Interface variants of a minibinder against an SRPBCC family protein

The target was an SRPBCC family protein, with the sequence: MTSQNPAAHPDVQFCLEGVGVAEPSWKTLIVTATADSPADPQDVWALWSDLGSWPSWSPLHEGAEWTGPPGFAAGATFDQTLRLGFPAGTTTDHVTVGIAESARRVSWSGDVNGVRSCHLWTFNARVGGGTRIGNTEVFDGTVIGLTKPMIAPRWRRQFQQAVDTLASRAAQARR

The starting design was a 64-residue minibinder, with the sequence: NRIAVMTEEEKYEFVERLDVRFQEHVEENGANGDDPDEEPSDSELWEIFQTALEEVLDEMERER

Co-folded model of the target and the binder:
Amino acid sequence: MTSQNPAAHPDVQFCLEGVGVAEPSWKTLIVTATADSPADPQDVWALWSDLGSWPSWSPLHEGAEWTGPPGFAAGATFDQTLRLGFPAGTTTDHVTVGIAESARRVSWSGDVNGVRSCHLWTFNARVGGGTRIGNTEVFDGTVIGLTKPMIAPRWRRQFQQAVDTLASRAAQARR
Amino acid sequence: NRIAVMTEEEKYEFVERLDVRFQEHVEENGANGDDPDEEPSDSELWEIFQTALEEVLDEMERER
Repeated sequence: MTSQNPAAHPDVQFCLEGVGVAEPSWKTLIVTATADSPADPQDVWALWSDLGSWPSWSPLHEGAEWTGPPGFAAGATFDQTLRLGFPAGTTTDHVTVGIAESARRVSWSGDVNGVRSCHLWTFNARVGGGTRIGNTEVFDGTVIGLTKPMIAPRWRRQFQQAVDTLASRAAQARR
Repeated sequence: NRIAVMTEEEKYEFVERLDVRFQEHVEENGANGDDPDEEPSDSELWEIFQTALEEVLDEMERER
């Protein structure tokens, strides 16, 4: 099955380029989740951009903290500690921010143990008000290929839980 | 190495077989454990994965 996902998902295309892959292969995993919030993008952003709060709404996160001056900007750095489960367990990743456009999108990339990754968050204003929150990550590497049938359903659920919780909290906070 | 010599089609097939074999072993581990409702640990899953990996590699190599 070719084509439909890349044409329908500019966020996926962005991250395929981020991992240096023109076409997904047996070792490529694409995880994407979206949720709609009635909160405006700035209100969603106020919650999302508070790095230390990530464990309170993201089920994968144990923690996240800036390792340089705080604030999402290109070149900013932070560490994040993730409960990934089998096969990786709990890991701490050092992140350098790639694109940072306040209340619109943020991305970062990684290359750890032969797995390249690109993570993109988007906050798109909806016609009529509110935000479509996007959370996309592409992984490419042999260990991903071998384990993706076992990990993909769980990671997709966890990514979806994260955007659902964020969307709900942003809606509650705006009132 | 043993995976690198596979064609692209063989790699897709390998991953499918590995998933099935892994799930079979996870079910067997749960049935044989002291608490059948308890999820396997990450260490147990890794051992199960490596067992399934070796089995499927052996099978596909015999078929080549």

The site on the target was largely nonpolar. It comprised a loop bearing Ser25 and Trp26, another bearing Phe86 and Pro87, and a helical stretch that included Gly145 to Met150. The binder's first helix lay against target Trp26, Leu146, Pro149 and Met150, while its second covered target Phe86 and Pro87 and also reached the helical stretch. All structures and binding outcomes were computed, and none was measured.

1. The first candidate carried V15Q. In the starting design, Val15 on the binder's first helix rested against target Trp26, Leu146 and Pro149. What followed for predicted binding was a large enhancement, and the candidate became the running best. Gln15 kept the contact with target Pro149 and formed hydrogen bonds to the target backbone at Trp26 and Gly145, while binder Ile3 gained contact with target Trp26. The amide probably helped by satisfying backbone polar groups that valine could only cover.

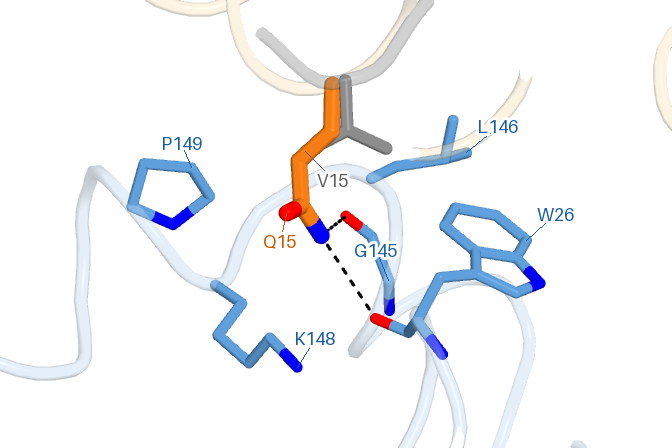
V15Q is shown near target Trp26, Gly145 and Pro149, with the old side chain gray, the new one orange and the target's residues blue. Only one of the repeated predictions is pictured each time, with dashes for its possible hydrogen bonds; the text counts only contacts that most of the models share.

2. The next candidate was E8I+K11W+L18M+D42L. On the binder's first helix, Glu8 had hydrogen-bonded to the backbone of target Trp26, Lys11 had lain against that tryptophan, and Leu18 had met target Leu146. Asp42, on the second helix, had only grazed target Phe86 and Gly89. Bearing these edits, the binder was predicted to bind far less strongly than the running best. It could not be placed reliably on the target. Losing the Glu8 hydrogen bond may have contributed, but no single edit could be blamed.

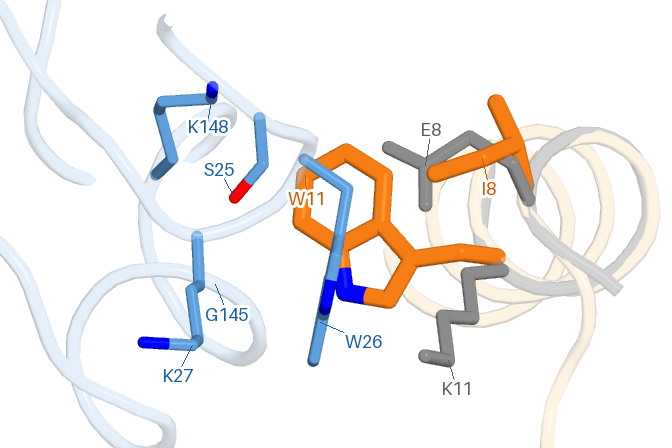
K11W and E8I are overlaid on the earlier pose, near target Ser25, Trp26 and Lys27.

3. Y12E replaced a tyrosine on the binder's first helix that had packed against target Trp26 and hydrogen-bonded to its backbone. Upon this edit, the complex was predicted to form far less readily, and the tyrosine stayed. No dependable binding arrangement emerged. Glutamate likely failed to replace the ring's broad packing surface, while putting a charge beside a mostly nonpolar side chain.

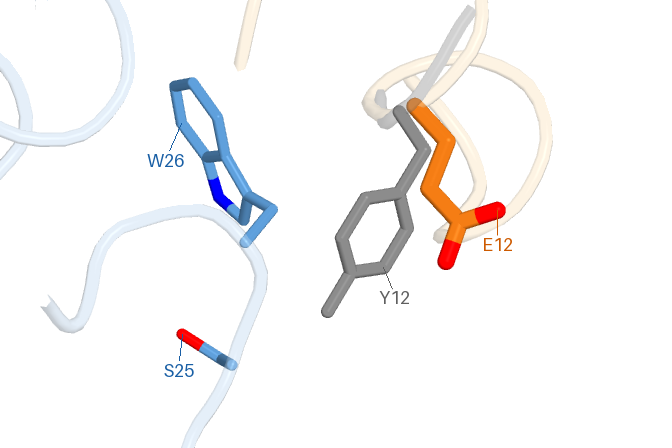
Y12E is overlaid on the earlier pose, beside target Ser25 and Trp26.

4. V5I+K11H+S41T+W46Y altered binder loop residues Val5 and Ser41, neither in lasting contact with the target. It also replaced Lys11, which had touched target Trp26, and second-helix Trp46, which had covered target Phe86 and Pro87. The predicted result was a large impairment of binding, and the edits were dropped. The binder's position became uncertain. A smaller ring at position 46 may have covered the target loop less well, though that edit was not isolated.

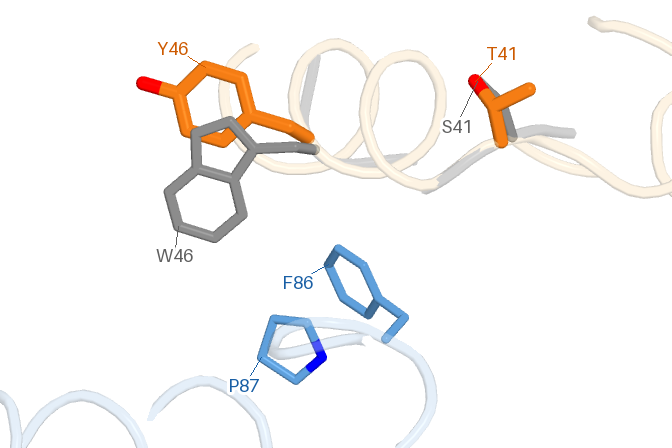
W46Y and S41T are overlaid on the earlier pose, with target Phe86 and Pro87.

5. L45F changed a leucine on the binder's second helix that had sat against target Phe86. With this edit, the binder was expected to bind much less strongly, so the running best stood. The prediction gave no trustworthy pose. Aromatic rings often pair well, but this space may have been too tight for a larger, more rigid side chain.

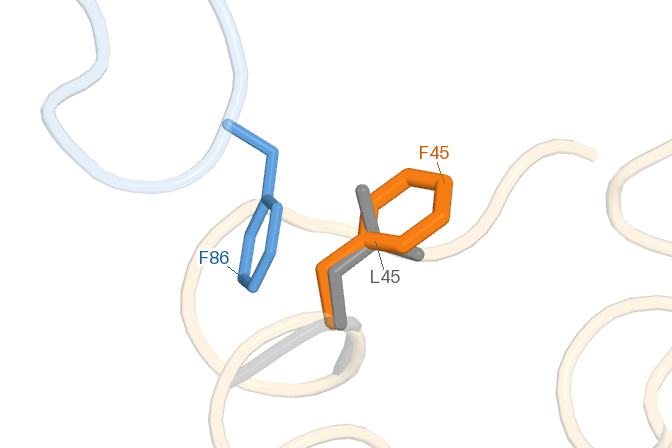
L45F is overlaid on the earlier pose, next to target Phe86.

6. F49L replaced a ring on the binder's second helix that had spanned target Phe86, Leu146, Thr147 and Met150. Upon this edit, the modelled complex formed more readily, and the candidate became the running best. Leu49 touched only target Thr147 and Met150, and the first helix's contacts shifted. Binder Gln15 now packed against target Trp26 and Lys148, Leu18 met target Pro149 as Gln15 and Asp19 drew away from it, and Tyr12 lost its hydrogen bond. The smaller side chain may have let the helices settle differently, but the contacts did not clearly explain the gain.

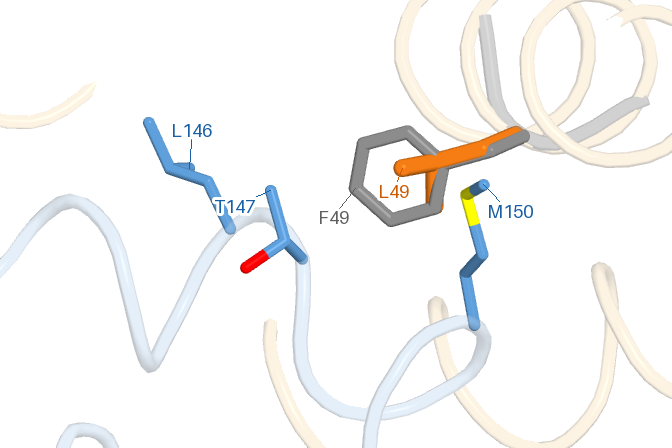
F49L is shown with target Leu146, Thr147 and Met150, the old binder overlaid on the new pose.

7. D19F changed an aspartate on the binder's first helix that now only brushed target Pro149. What followed for predicted binding was essentially no net effect, and the running best kept Asp19. Phe19 lay against target Pro149 and Met150, binder Tyr12 hydrogen-bonded to the target backbone at Ser25 and Trp26, and binder Phe14 reached target Trp26. Meanwhile binder Ile3, Gln15 and Leu18 lost their packing against target Leu146, Trp26 and Pro149, respectively. The gains and losses may have cancelled.

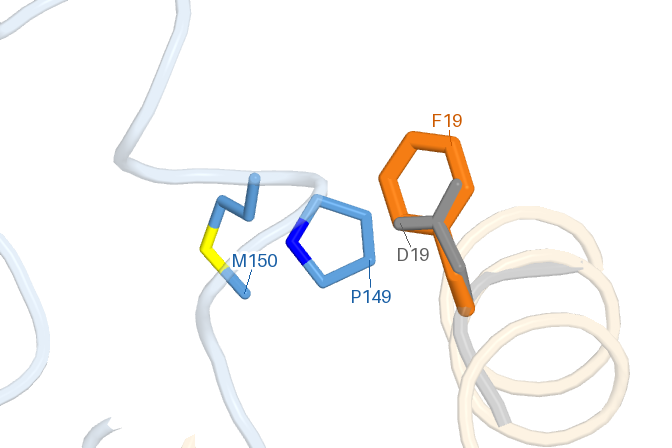
D19F is shown with target Pro149 and Met150, the old binder overlaid on the new pose.

8. D19P replaced the same binder aspartate at the edge of target Pro149. Bearing this edit, the binder was predicted to bind far less strongly, and the candidate was set aside. No reliable interface could be modelled. Since both aspartate and phenylalanine had been tolerated here, the likely cause was the backbone: proline lacks the amide hydrogen that a helix needs and tends to kink it.

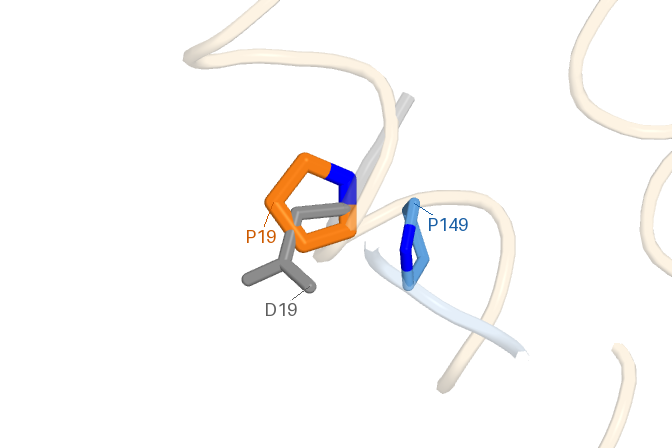
D19P is overlaid on the earlier pose, beside target Pro149.

9. The next candidate combined I3V+L18V+D34P+L49F. In the binder's loops, Ile3 had touched target Trp26 and Leu146, while Asp34 had made no regular contact. Leu18 had met target Leu146 and Pro149, and Leu49 had met target Thr147 and Met150. Upon these edits, the complex was predicted to form far less readily, and none was kept. Val3 retained only target Trp26, Val18 and Pro34 had no stable partners, and Phe49 touched target Leu146 and Met150. Binder Tyr12 regained its hydrogen bond, but Gln15 and Phe22 lost some packing and Asp42 lost a salt bridge to target Arg154. Shortening the side chains around target Leu146 was one plausible cause.

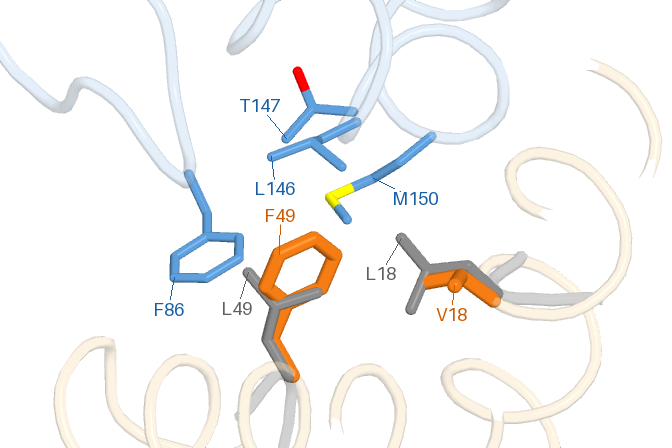
L49F and L18V are shown with target Phe86, Leu146 and Met150, the old binder overlaid on the new pose.

10. F22M replaced a ring on the binder's first helix that had rested on target Pro149 and Met150. The computed effect on binding was a large impairment, and Phe22 was retained. Met22 touched the same target residues, so the contacts alone did not explain the result. A flat, rigid ring may have covered that surface better than a flexible chain.

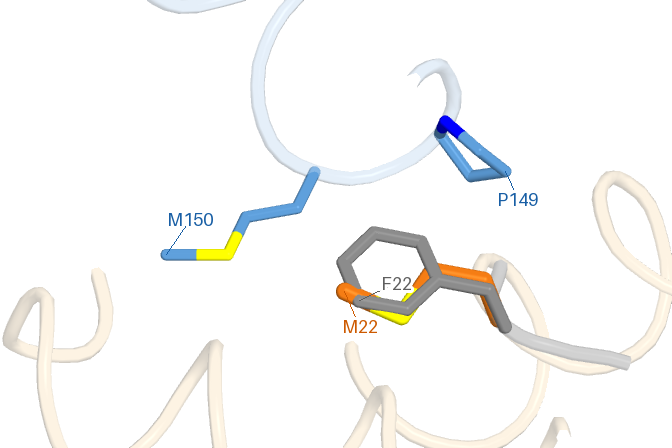
F22M is shown against target Pro149 and Met150.

11. L18N+F22I+L49Y+L53M involved both binder helices. Leu18 had contacted target Leu146 and Pro149, Phe22 target Pro149 and Met150, and Leu49 target Thr147 and Met150, while Leu53 had just reached target Leu146. With these edits, the binder was expected to bind much less strongly, and the running best was unchanged. Its placement on the target was unresolved. The polar groups of Asn18 and Tyr49 may have suited this nonpolar patch poorly, and losing the Phe22 ring could also have mattered.

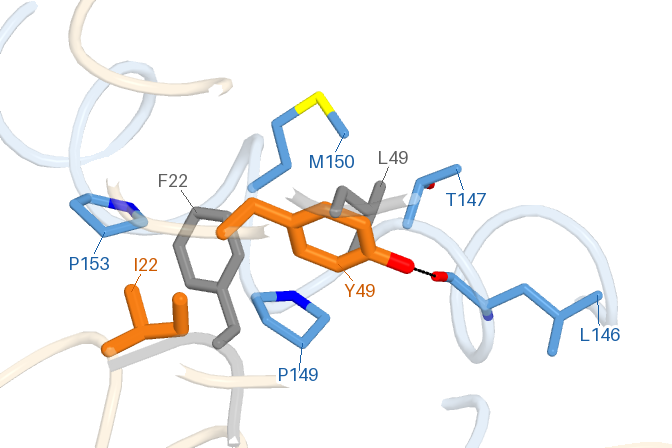
L49Y and F22I are shown with target Leu146, Thr147, Pro149 and Met150.

12. The next candidate was F14L+D19F+G30K+L49F. On the binder's first helix, Phe14 had packed against target Leu146, Asp19 had grazed target Pro149, and Gly30 had made no lasting contact. Leu49 had touched target Thr147 and Met150. Upon these edits, the modelled complex formed more readily, and all were carried into the running best. Leu14 still met target Leu146, Phe19 covered target Pro149 and Met150, Lys30 stayed off the interface, and Phe49 again spanned target Phe86, Leu146, Thr147 and Met150. Binder Tyr12 recovered its hydrogen bond but left target Ser25, Gln15 shifted its packing back to target Pro149, and Leu18 reached target Met150. Fuller nonpolar cover of the target helix probably helped. The gain belonged to the combination, since D19F alone had been neutral and leucine had earlier outranked phenylalanine at position 49.

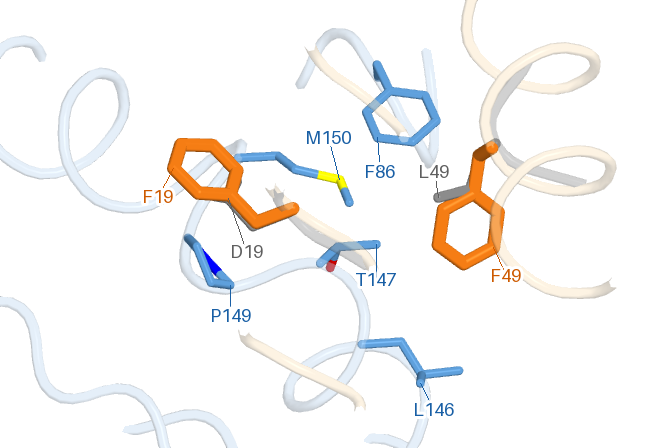
L49F and D19F are shown with target Phe86, Leu146, Pro149 and Met150, the old binder overlaid on the new pose.

13. E54A changed a glutamate on the binder's second helix that had no consistent contact with the target. Predicted binding showed no appreciable net effect, and the edit was not kept. Ala54 likewise stayed clear of the target, suggesting that this charge mattered little to the interface.

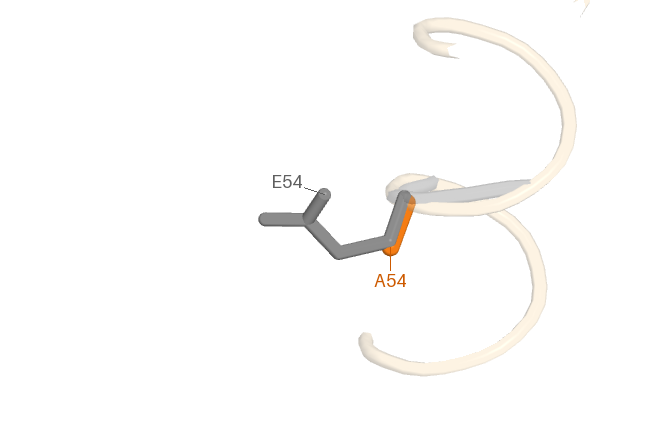
E54A is shown with no target residue near enough to be drawn.

14. The next candidate carried E8K+K11R+F19M+D42E. Binder Glu8 had hydrogen-bonded to the backbone of target Trp26, Lys11 had lain against that residue, and Phe19 had covered target Pro149 and Met150. Asp42 had touched target Gly85 and hydrogen-bonded to the backbone of target Phe86. Bearing these edits, the binder was predicted to bind far less strongly, and they were discarded. Lys8 lost steady contact, Arg11 stayed on target Trp26, Met19 kept only target Pro149, and Glu42 kept only target Gly85. The missing hydrogen bonds were a likely cost, perhaps because they required acceptors of the right reach, although thinner packing at position 19 could have contributed.

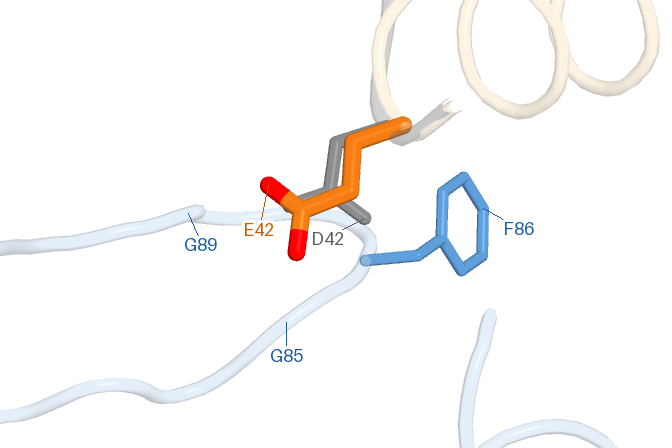
D42E is shown near target Gly85, Phe86 and Gly89.

15. K11W, now on its own, replaced the binder lysine that had lain alongside target Trp26. Upon this edit, the complex was predicted to form far less readily, and Lys11 stayed. Trp11 still touched target Trp26, so the contacts left the drop unexplained. Lysine's slender chain may have fitted beside the target ring more easily than a bulky indole.

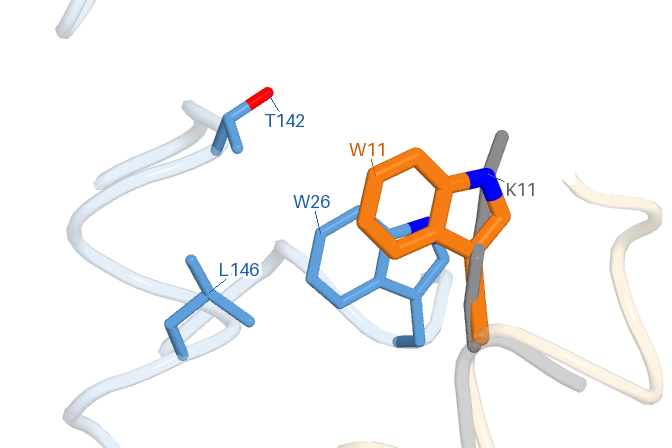
K11W is shown with target Trp26, Thr142 and Leu146.

16. F19V+D42L+L45W+W46Y fell mostly on the binder's second helix. There Asp42 had met target Gly85 and bonded to the backbone of target Phe86, Leu45 had touched target Phe86, and Trp46 had rested on target Pro87. Phe19 had covered target Pro149 and Met150. What followed for predicted binding was a large impairment, and the running best stood. Val19 reached only target Pro149, and Leu42 touched target Phe86 and Gly89 without a hydrogen bond. Target Phe86 remained against Trp45, but was only brushed by Tyr46 and lost contact with binder Phe22. A poorer fit around this loop was a reasonable inference, though the edits could not be separated.

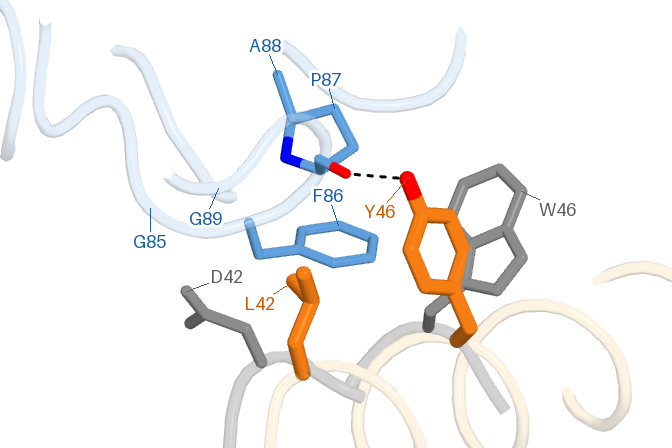
D42L and W46Y are shown with target Gly85, Phe86, Pro87 and Gly89.

17. L53Y replaced a leucine on the binder's second helix that had contacted target Leu146. With this edit, the binder was predicted to bind about as strongly as the running best, which kept Leu53. Tyr53 made the same contact, suggesting room for a larger side chain but little benefit from it.

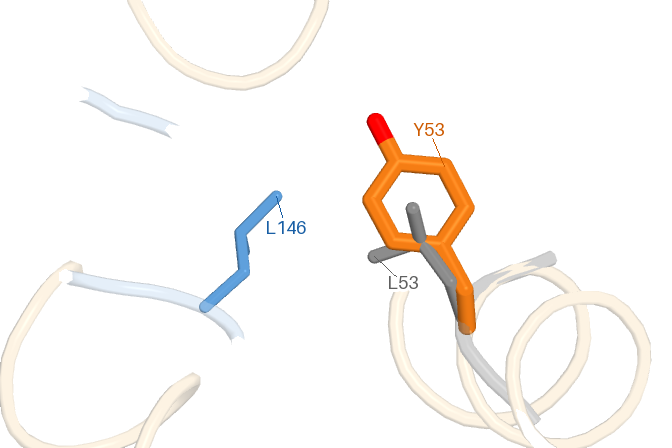
L53Y is shown beside target Leu146.

The best design overall was candidate 12, whose predicted binding was far better than the start's and whose interface was modelled with confidence. It differed from the start by F14L+V15Q+D19F+G30K, with position 49 back at phenylalanine. Its sequence was: NRIAVMTEEEKYELQERLFVRFQEHVEENKANGDDPDEEPSDSELWEIFQTALEEVLDEMERER

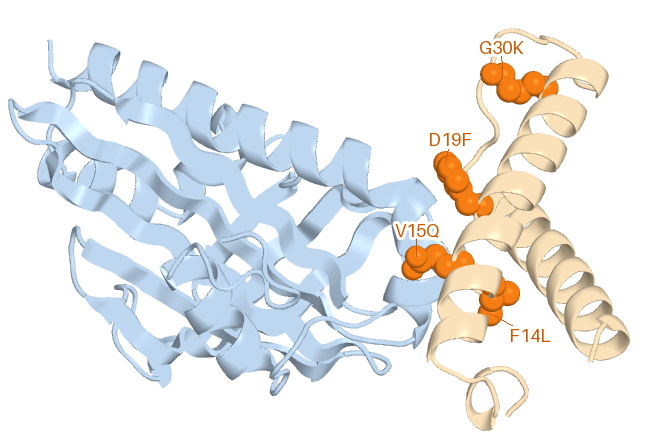
The whole final complex is shown with the target pale blue, the binder pale orange and the side chains that differ from the start as orange spheres.

The predictions favored a binder that combined close nonpolar packing with hydrogen bonds to the target's backbone. The clearest single gain came from binder Gln15, whose amide reached target Trp26 and Gly145. Target Trp26 was also best served by an aromatic Tyr12 and a slender Lys11 on the binder. Binder Glu8 and Asp42 supplied further backbone hydrogen bonds, though the evidence for their importance came only from combined edits.

Over the target helix and the Phe86 loop, the predictions favored a ring at binder position 22 and leucine at 45, with less direct support for Ile3, Leu18 and Trp46. Binder position 49 took leucine or phenylalanine depending on the other residues, Leu14 and Phe19 were favored only as part of a combination, and positions 53 and 54 tolerated the edits tried. The changes to avoid in the binder were proline within the first helix, glutamate at 12, methionine at 22, bulky rings at 11 or 45, and probably any edit that gave up a hydrogen bond from position 8 or 42.